Engineer: The target is a Nif11 domain-containing protein from Nostoc.

Target sequence: MDSKTLQQLQDEIQQKLLESVQNAGLDSVLEKYGVLDDKTLKVQWQCNLDPNEIKSGDAADEQGIVLMQRSWCVPCPSNGNPLGCNC

Starting nanobody, numbered sequentially along its chain: QVQLVESGGGLVQAGGSLRLSCAASGSVYGIPARGWYRQAPGKQRELVAAINSVGITEYADSVKGRFTISRDNAKNTVYLQMNSLKPGDTAVYYCNLRSMEGYEDYDYWGQGTQVTVSS

The two are predicted to dock like this:
């Protein structure tokens, strides 16, 4: 896969994941259980392109391409936005 | 870099309306999250209204039903329509932009615009 195609794949997947996390209503879940006083939910994901299908997690034989690693925080730790932000 | 300029503040009678604007200039990528915050003397800055990149909004309880956040992406501008203003709404209002430049996440703040509601 050439580098231009890989970048386009990364951008499209990241856009989809960012839209999904923003639409998930995580702030409402945290409020329902009273978690928001002085705590931040941090959601982390890492997306790998794996050349093989994997059925169990055995060591050492895997070659993956890390497509992205991102975090989303609710509330936003820098500005307090209850909708969250990249972090 | 992004610069934010607020406008539309001023003095208004209780029950009146104001519309704040916040224009962003510089390198604005995508549809960043935007927000309005306010700070009255001797108080901490508080969120008033926020809108995320997919259009979901959130409001402080004290302004729900009276204030509306909206945006014009072509102008990189966020608005706050403030109706049924009360003296308790008196504060300096700041806009916020949460940048996503090259996957970097920064907060940008405007200089603030004064809103004064007389009784």

Analyst: Every structure and effect on binding here comes from a model, and nothing is measured.

Engineer: What does N52→Q/V54→S/D107→Y do?

Analyst: It is predicted to weaken binding sharply. In the baseline's CDR2, N52 rests against target L83, and V54 against target E19, Q22 and N23. In CDR3, D107 hydrogen-bonds to target S78 and N79. The mutant has no reliable placement, and the swaps' effects can't be separated.

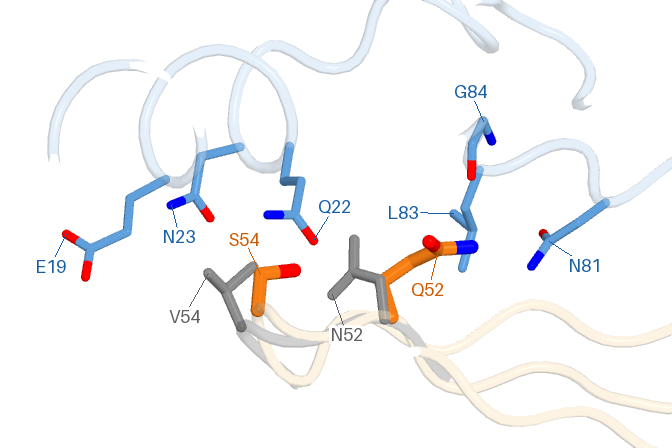
V54→S and N52→Q overlaid on the baseline pose near target Q22 and L83, with old side chains gray, new ones orange and target residues blue. Dashes in these pictures mark polar contacts in a single prediction; the description keeps to bonds found in a majority of the models.

Engineer: And V54→I/I56→L/D105→N?

Analyst: That scores far below the baseline, with no trustworthy pose. The CDR2 swaps keep hydrophobic side chains where the baseline meets target N23. In CDR3, D105 forms a salt bridge with target R70 and a hydrogen bond to target N86. Asparagine removes that charge, a possible but unproven cause.

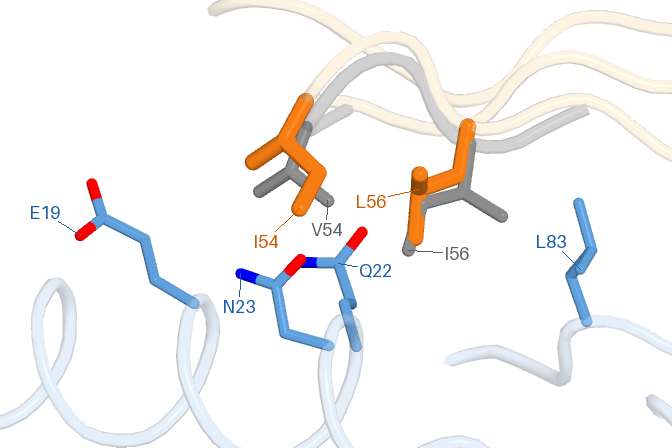
V54→I and I56→L on the baseline pose, beside target E19, Q22 and N23.

Engineer: What about D105→Y alone?

Analyst: The mutant is much less likely to bind, by the model, and finds no dependable position. A bulky, neutral ring replaces the small carboxylate facing target R70 and N86, so I infer that this site is sensitive to size, polar pairing or both.

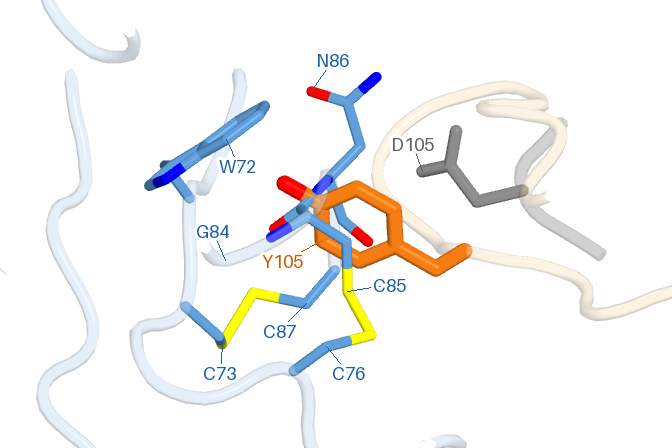
D105→Y overlaid on the baseline pose near target C85, N86 and C87.

Engineer: How does T57→I/D107→E fare?

Analyst: It is predicted to be strongly deleterious, leaving the complex uncertain. T57 in CDR2 only grazes target L83. Glutamate keeps D107's charge but adds a carbon, which may spoil the hydrogen bonds to target S78 and N79, though T57→I could also contribute.

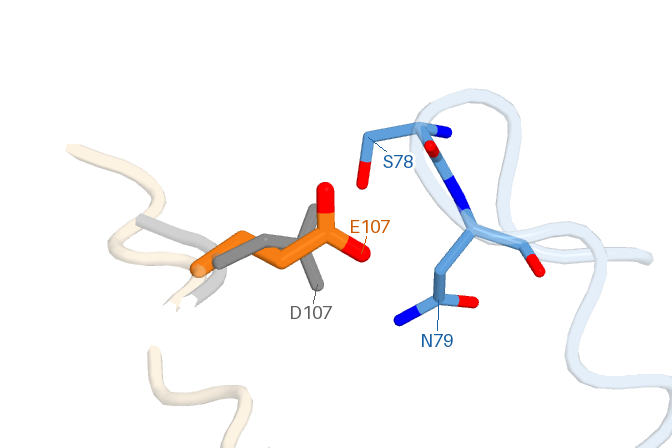
D107→E on the baseline pose, with target S78 and N79.

Engineer: Suppose we take I56→L/D105→Y.

Analyst: It scores far below the baseline, without a credible pose. D105→Y does that by itself, so we learn only that leucine at 56, where isoleucine meets target N23, doesn't compensate.

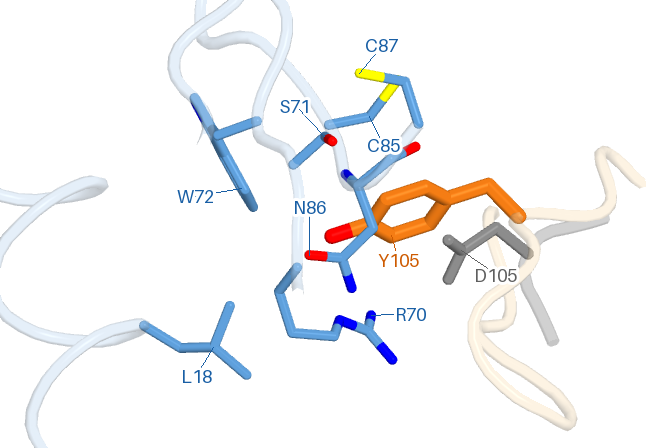
D105→Y placed on the baseline pose near target R70, W72 and N86.

Engineer: And Y103→L/D105→Y?

Analyst: Binding is predicted to weaken greatly, and the placement is unreliable. This removes both Y103's ring, which lies against target R70 in the baseline, and D105's charge pairing with that arginine. Since D105→Y suffices for such a drop, Y103→L can't be judged.

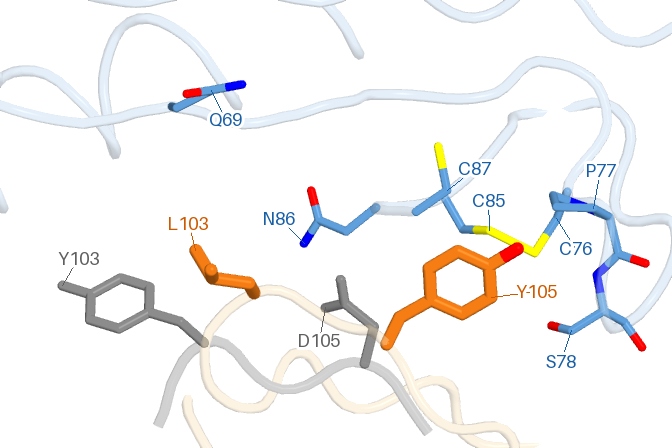
D105→Y and Y103→L overlaid on the baseline pose near target C76, S78 and N86.

Engineer: What happens with G30→R/I56→R?

Analyst: That is predicted to be beneficial and becomes the baseline. In CDR1, G30 has no lasting contact, whereas R30 forms a salt bridge with target D11. R56 keeps isoleucine's contact with target N23 and adds a salt bridge to target D27. Binder A50 also settles against target L83. Long, positive side chains seem to suit these acidic helix residues, though the credit is shared.

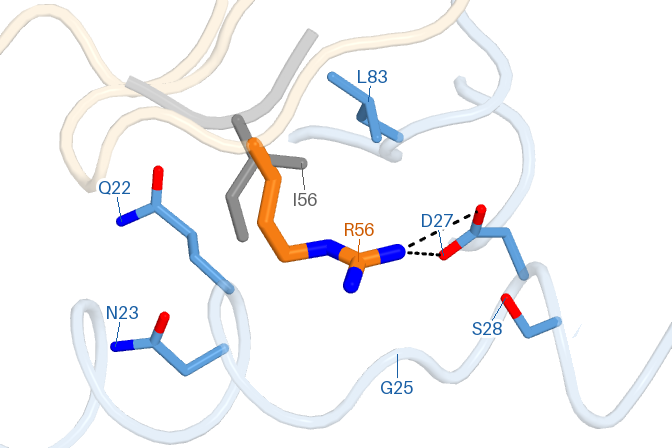
I56→R with target N23, D27 and S28.

Engineer: From there, D105→N/D107→M?

Analyst: It is far less likely to bind, by the model, and no convincing pose emerges. The baseline's D105 hydrogen-bonds to target N86, and D107 to target S78 and N79. Both charges go, and methionine is a poor hydrogen-bond partner, so CDR3 may lose its hold on this loop.

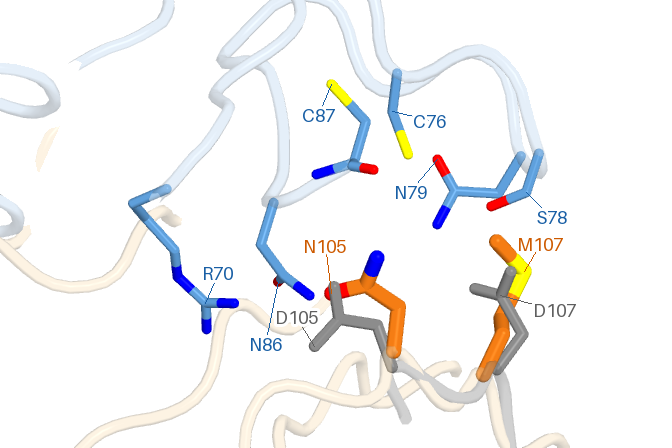
D105→N and D107→M on the baseline pose, near target S78, N79 and N86.

Engineer: What does A50→E do in CDR2?

Analyst: It is predicted to be severely deleterious, with no dependable pose. Alanine's methyl group sits against target L83. Glutamate probably crowds that spot and forces a charge against a greasy side chain.

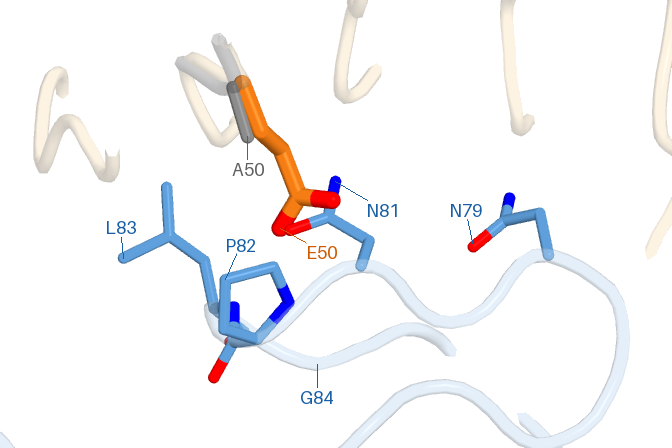
A50→E overlaid on the baseline pose beside target P82, L83 and G84.

Engineer: How about V54→N/D107→L?

Analyst: The pair scores far below the baseline and can't be placed reliably. Asparagine changes the nonpolar surface that V54 lays against target E19, Q22 and N23, while leucine's side chain can't hydrogen-bond to target S78 or N79. Either could be responsible.

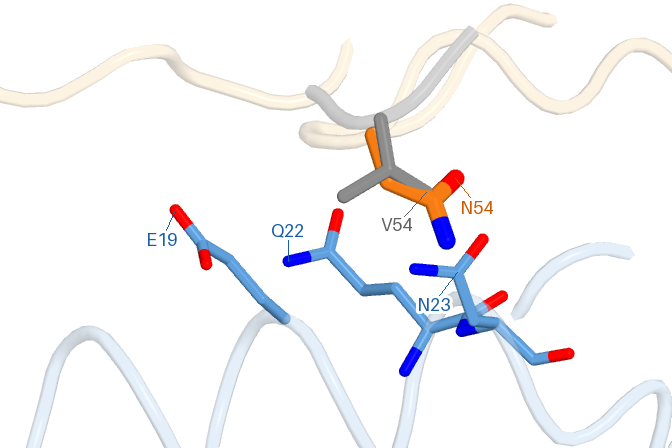
V54→N on the baseline pose, facing target E19, Q22 and N23.

Engineer: And D105→P?

Analyst: It is predicted to weaken binding drastically, again leaving the pose uncertain. Proline can't keep aspartate's hydrogen bond to target N86, and it constrains the CDR3 backbone. With tyrosine also unfavorable on its own, the site seems to prefer aspartate's shape and polarity.

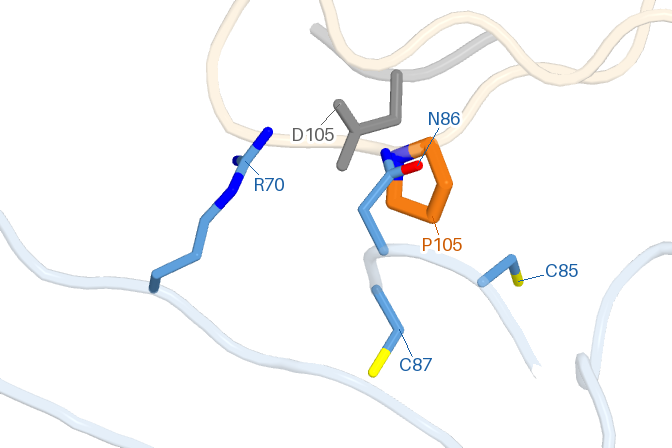
D105→P overlaid on the baseline pose near target R70 and N86.

Engineer: What about E58→W in CDR2?

Analyst: This mutant scores above the baseline and replaces it. E58 lies against target P82 and L83 but brings its negative charge close to target D27. Tryptophan keeps the packing without the like charge. Relief of repulsion and a broader hydrophobic face could both help.

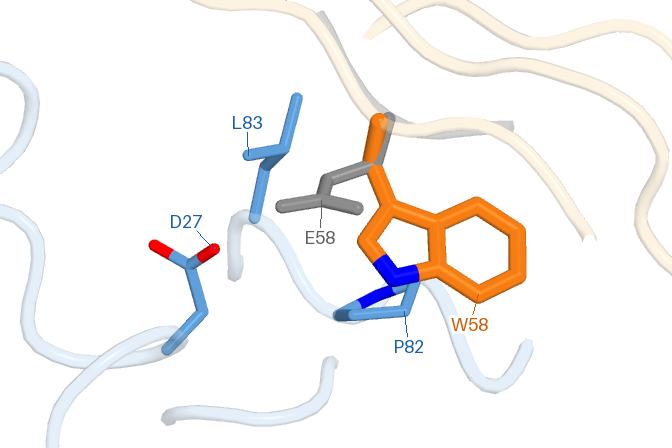
E58→W with target D27, P82 and L83.

Engineer: How does R56→T/Y103→E compare?

Analyst: It is less likely to bind, by the model. T56 only brushes target Q22 and L83, giving up arginine's contact with target N23 and salt bridge to target D27. Y103 by now just skims target R70, and E103 finds no steady partner. Binder A50 also loses target L83. I suspect position 56, since it gives up more.

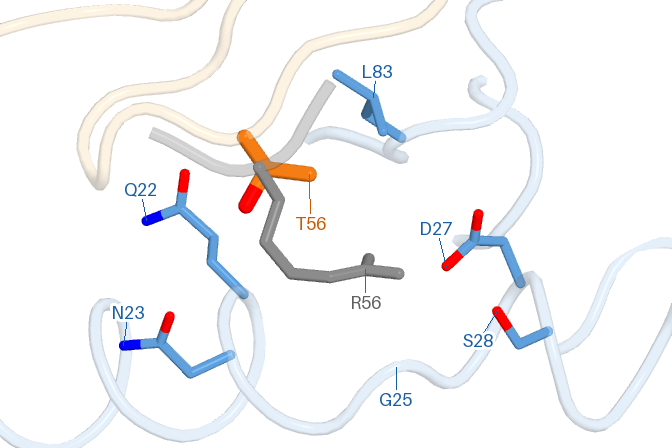
R56→T with target Q22, N23, D27 and L83.

Engineer: And I51→T/R98→S?

Analyst: That is predicted to be strongly deleterious. Position 51 in CDR2 grazes target L83 either way. In CDR3, R98 lies against target C76 and C85 and hydrogen-bonds to target S78 and the N86 backbone, whereas serine hardly reaches target N79 and C85. Binder A50 loses its contact too. New contacts, from binder P32 to target W72 and from the binder's G102 backbone to target R70, don't compensate. Losing arginine's reach is the likelier cause.

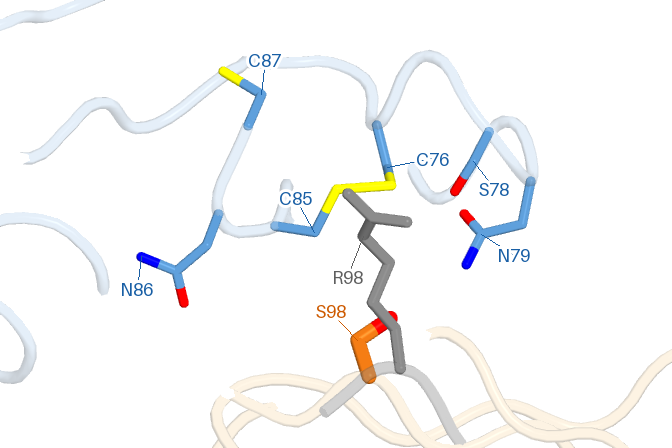
R98→S with target C76, S78, C85 and N86.

Engineer: What does R56→Q do alone?

Analyst: It scores below the baseline. Glutamine loses the contact with target N23 and the salt bridge to target D27, merely brushing target L83. Nearby, binder A50 lets go of target L83, and binder N52 loses its packing and hydrogen bond with target Q22. This suggests that arginine's length and charge help seat CDR2.

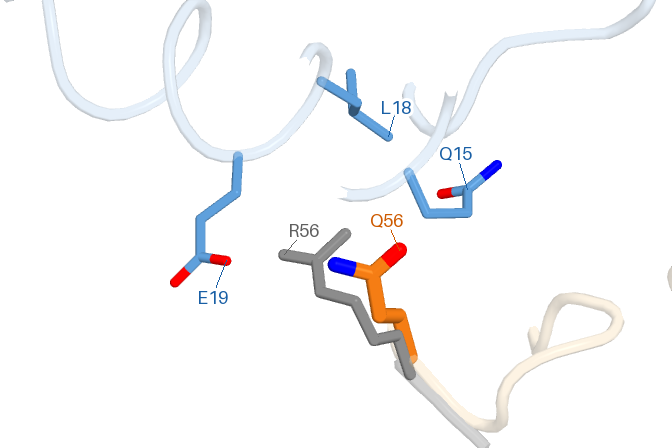
R56→Q with the baseline binder overlaid on the mutant's pose, near target Q15, L18 and E19.

Engineer: Then I31→Y/N52→H/D105→L?

Analyst: Binding is predicted to weaken greatly, with no credible pose. I31 in CDR1 has no lasting contact to lose. N52 hydrogen-bonds to the backbone of target Q22 and lies against target L83, where histidine may fit poorly. D105 now only rests against target N86, but its earlier swaps make it a suspect too.

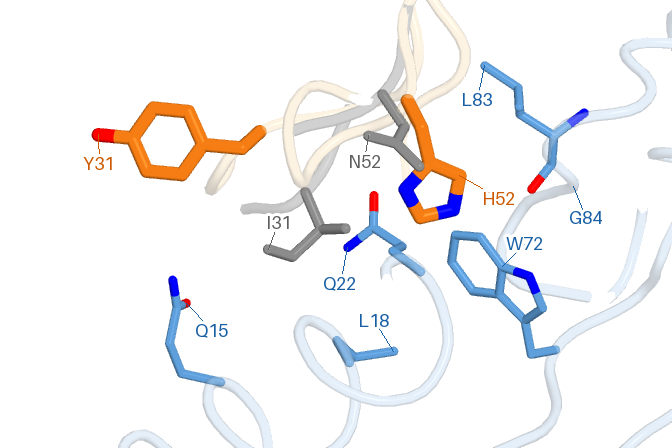
N52→H and I31→Y on the baseline pose, near target L18, Q22 and L83.

Engineer: What about A33→I/S53→L/Y103→L?

Analyst: It is predicted to strengthen binding and is carried forward. In CDR1, A33 only skims target N81 and G84, while isoleucine reaches target W72 and C85. L53 gives up serine's side-chain hydrogen bond to target Q22, keeps the backbone one, and lies against target L18, E19 and Q22. L103 has no steady contact, though tyrosine had little. Binder L47 gains target N81, and binder M100 shifts from target R70 to W72. Fuller hydrophobic packing plausibly explains the gain, but no swap is isolated.

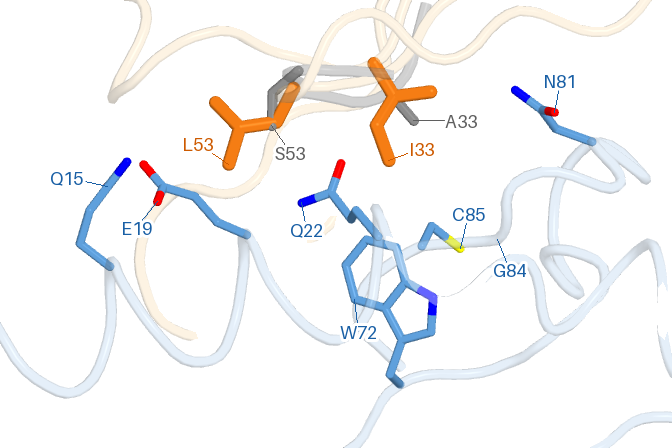
S53→L and A33→I with target E19, Q22, W72 and C85.

Engineer: Which design comes out best overall?

Analyst: That last mutant, carrying G30→R/A33→I/S53→L/I56→R/E58→W/Y103→L. It scores far above the start, with a confidently predicted interface.

Final sequence: QVQLVESGGGLVQAGGSLRLSCAASGSVYRIPIRGWYRQAPGKQRELVAAINLVGRTWYADSVKGRFTISRDNAKNTVYLQMNSLKPGDTAVYYCNLRSMEGLEDYDYWGQGTQVTVSS

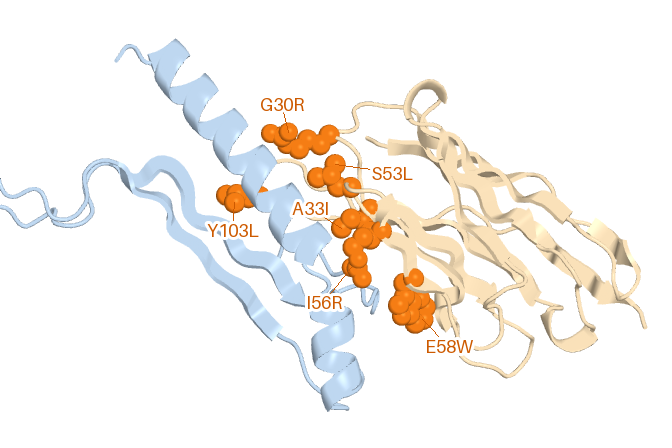
The whole final complex, with the target pale blue, the binder pale orange and side chains that differ from the start as orange spheres.

Engineer: So what does this target want from a binder?

Analyst: Along its helical face, the predictions favor arginine at binder 56, paired with target D27, and hydrophobic L53 and V54 against the stretch from target L18 to N23. Binder N52 hydrogen-bonds to the target's Q22 backbone. Binder R30 accompanies a gain, though it ends up hydrogen-bonding to target Q15 and the D11 backbone instead of forming a salt bridge.

Around target P82 and L83, they favor nonpolar surfaces: a small A50, a broad W58 and framework L47. Binder I33 and M100 cover target W72.

At the target's C76 to N86 loop, they favor keeping the binder's long R98, its short, acidic D105 and D107, and framework Y37, which hydrogen-bonds to the N79 backbone. The case for R98 and D107 rests on contacts and combined swaps, and Y37 is never varied.

The swaps to avoid, by these predictions, are glutamate at 50, tyrosine or proline at 105, and shorter, neutral side chains at 56. An acid at 58, close to target D27, is also best replaced.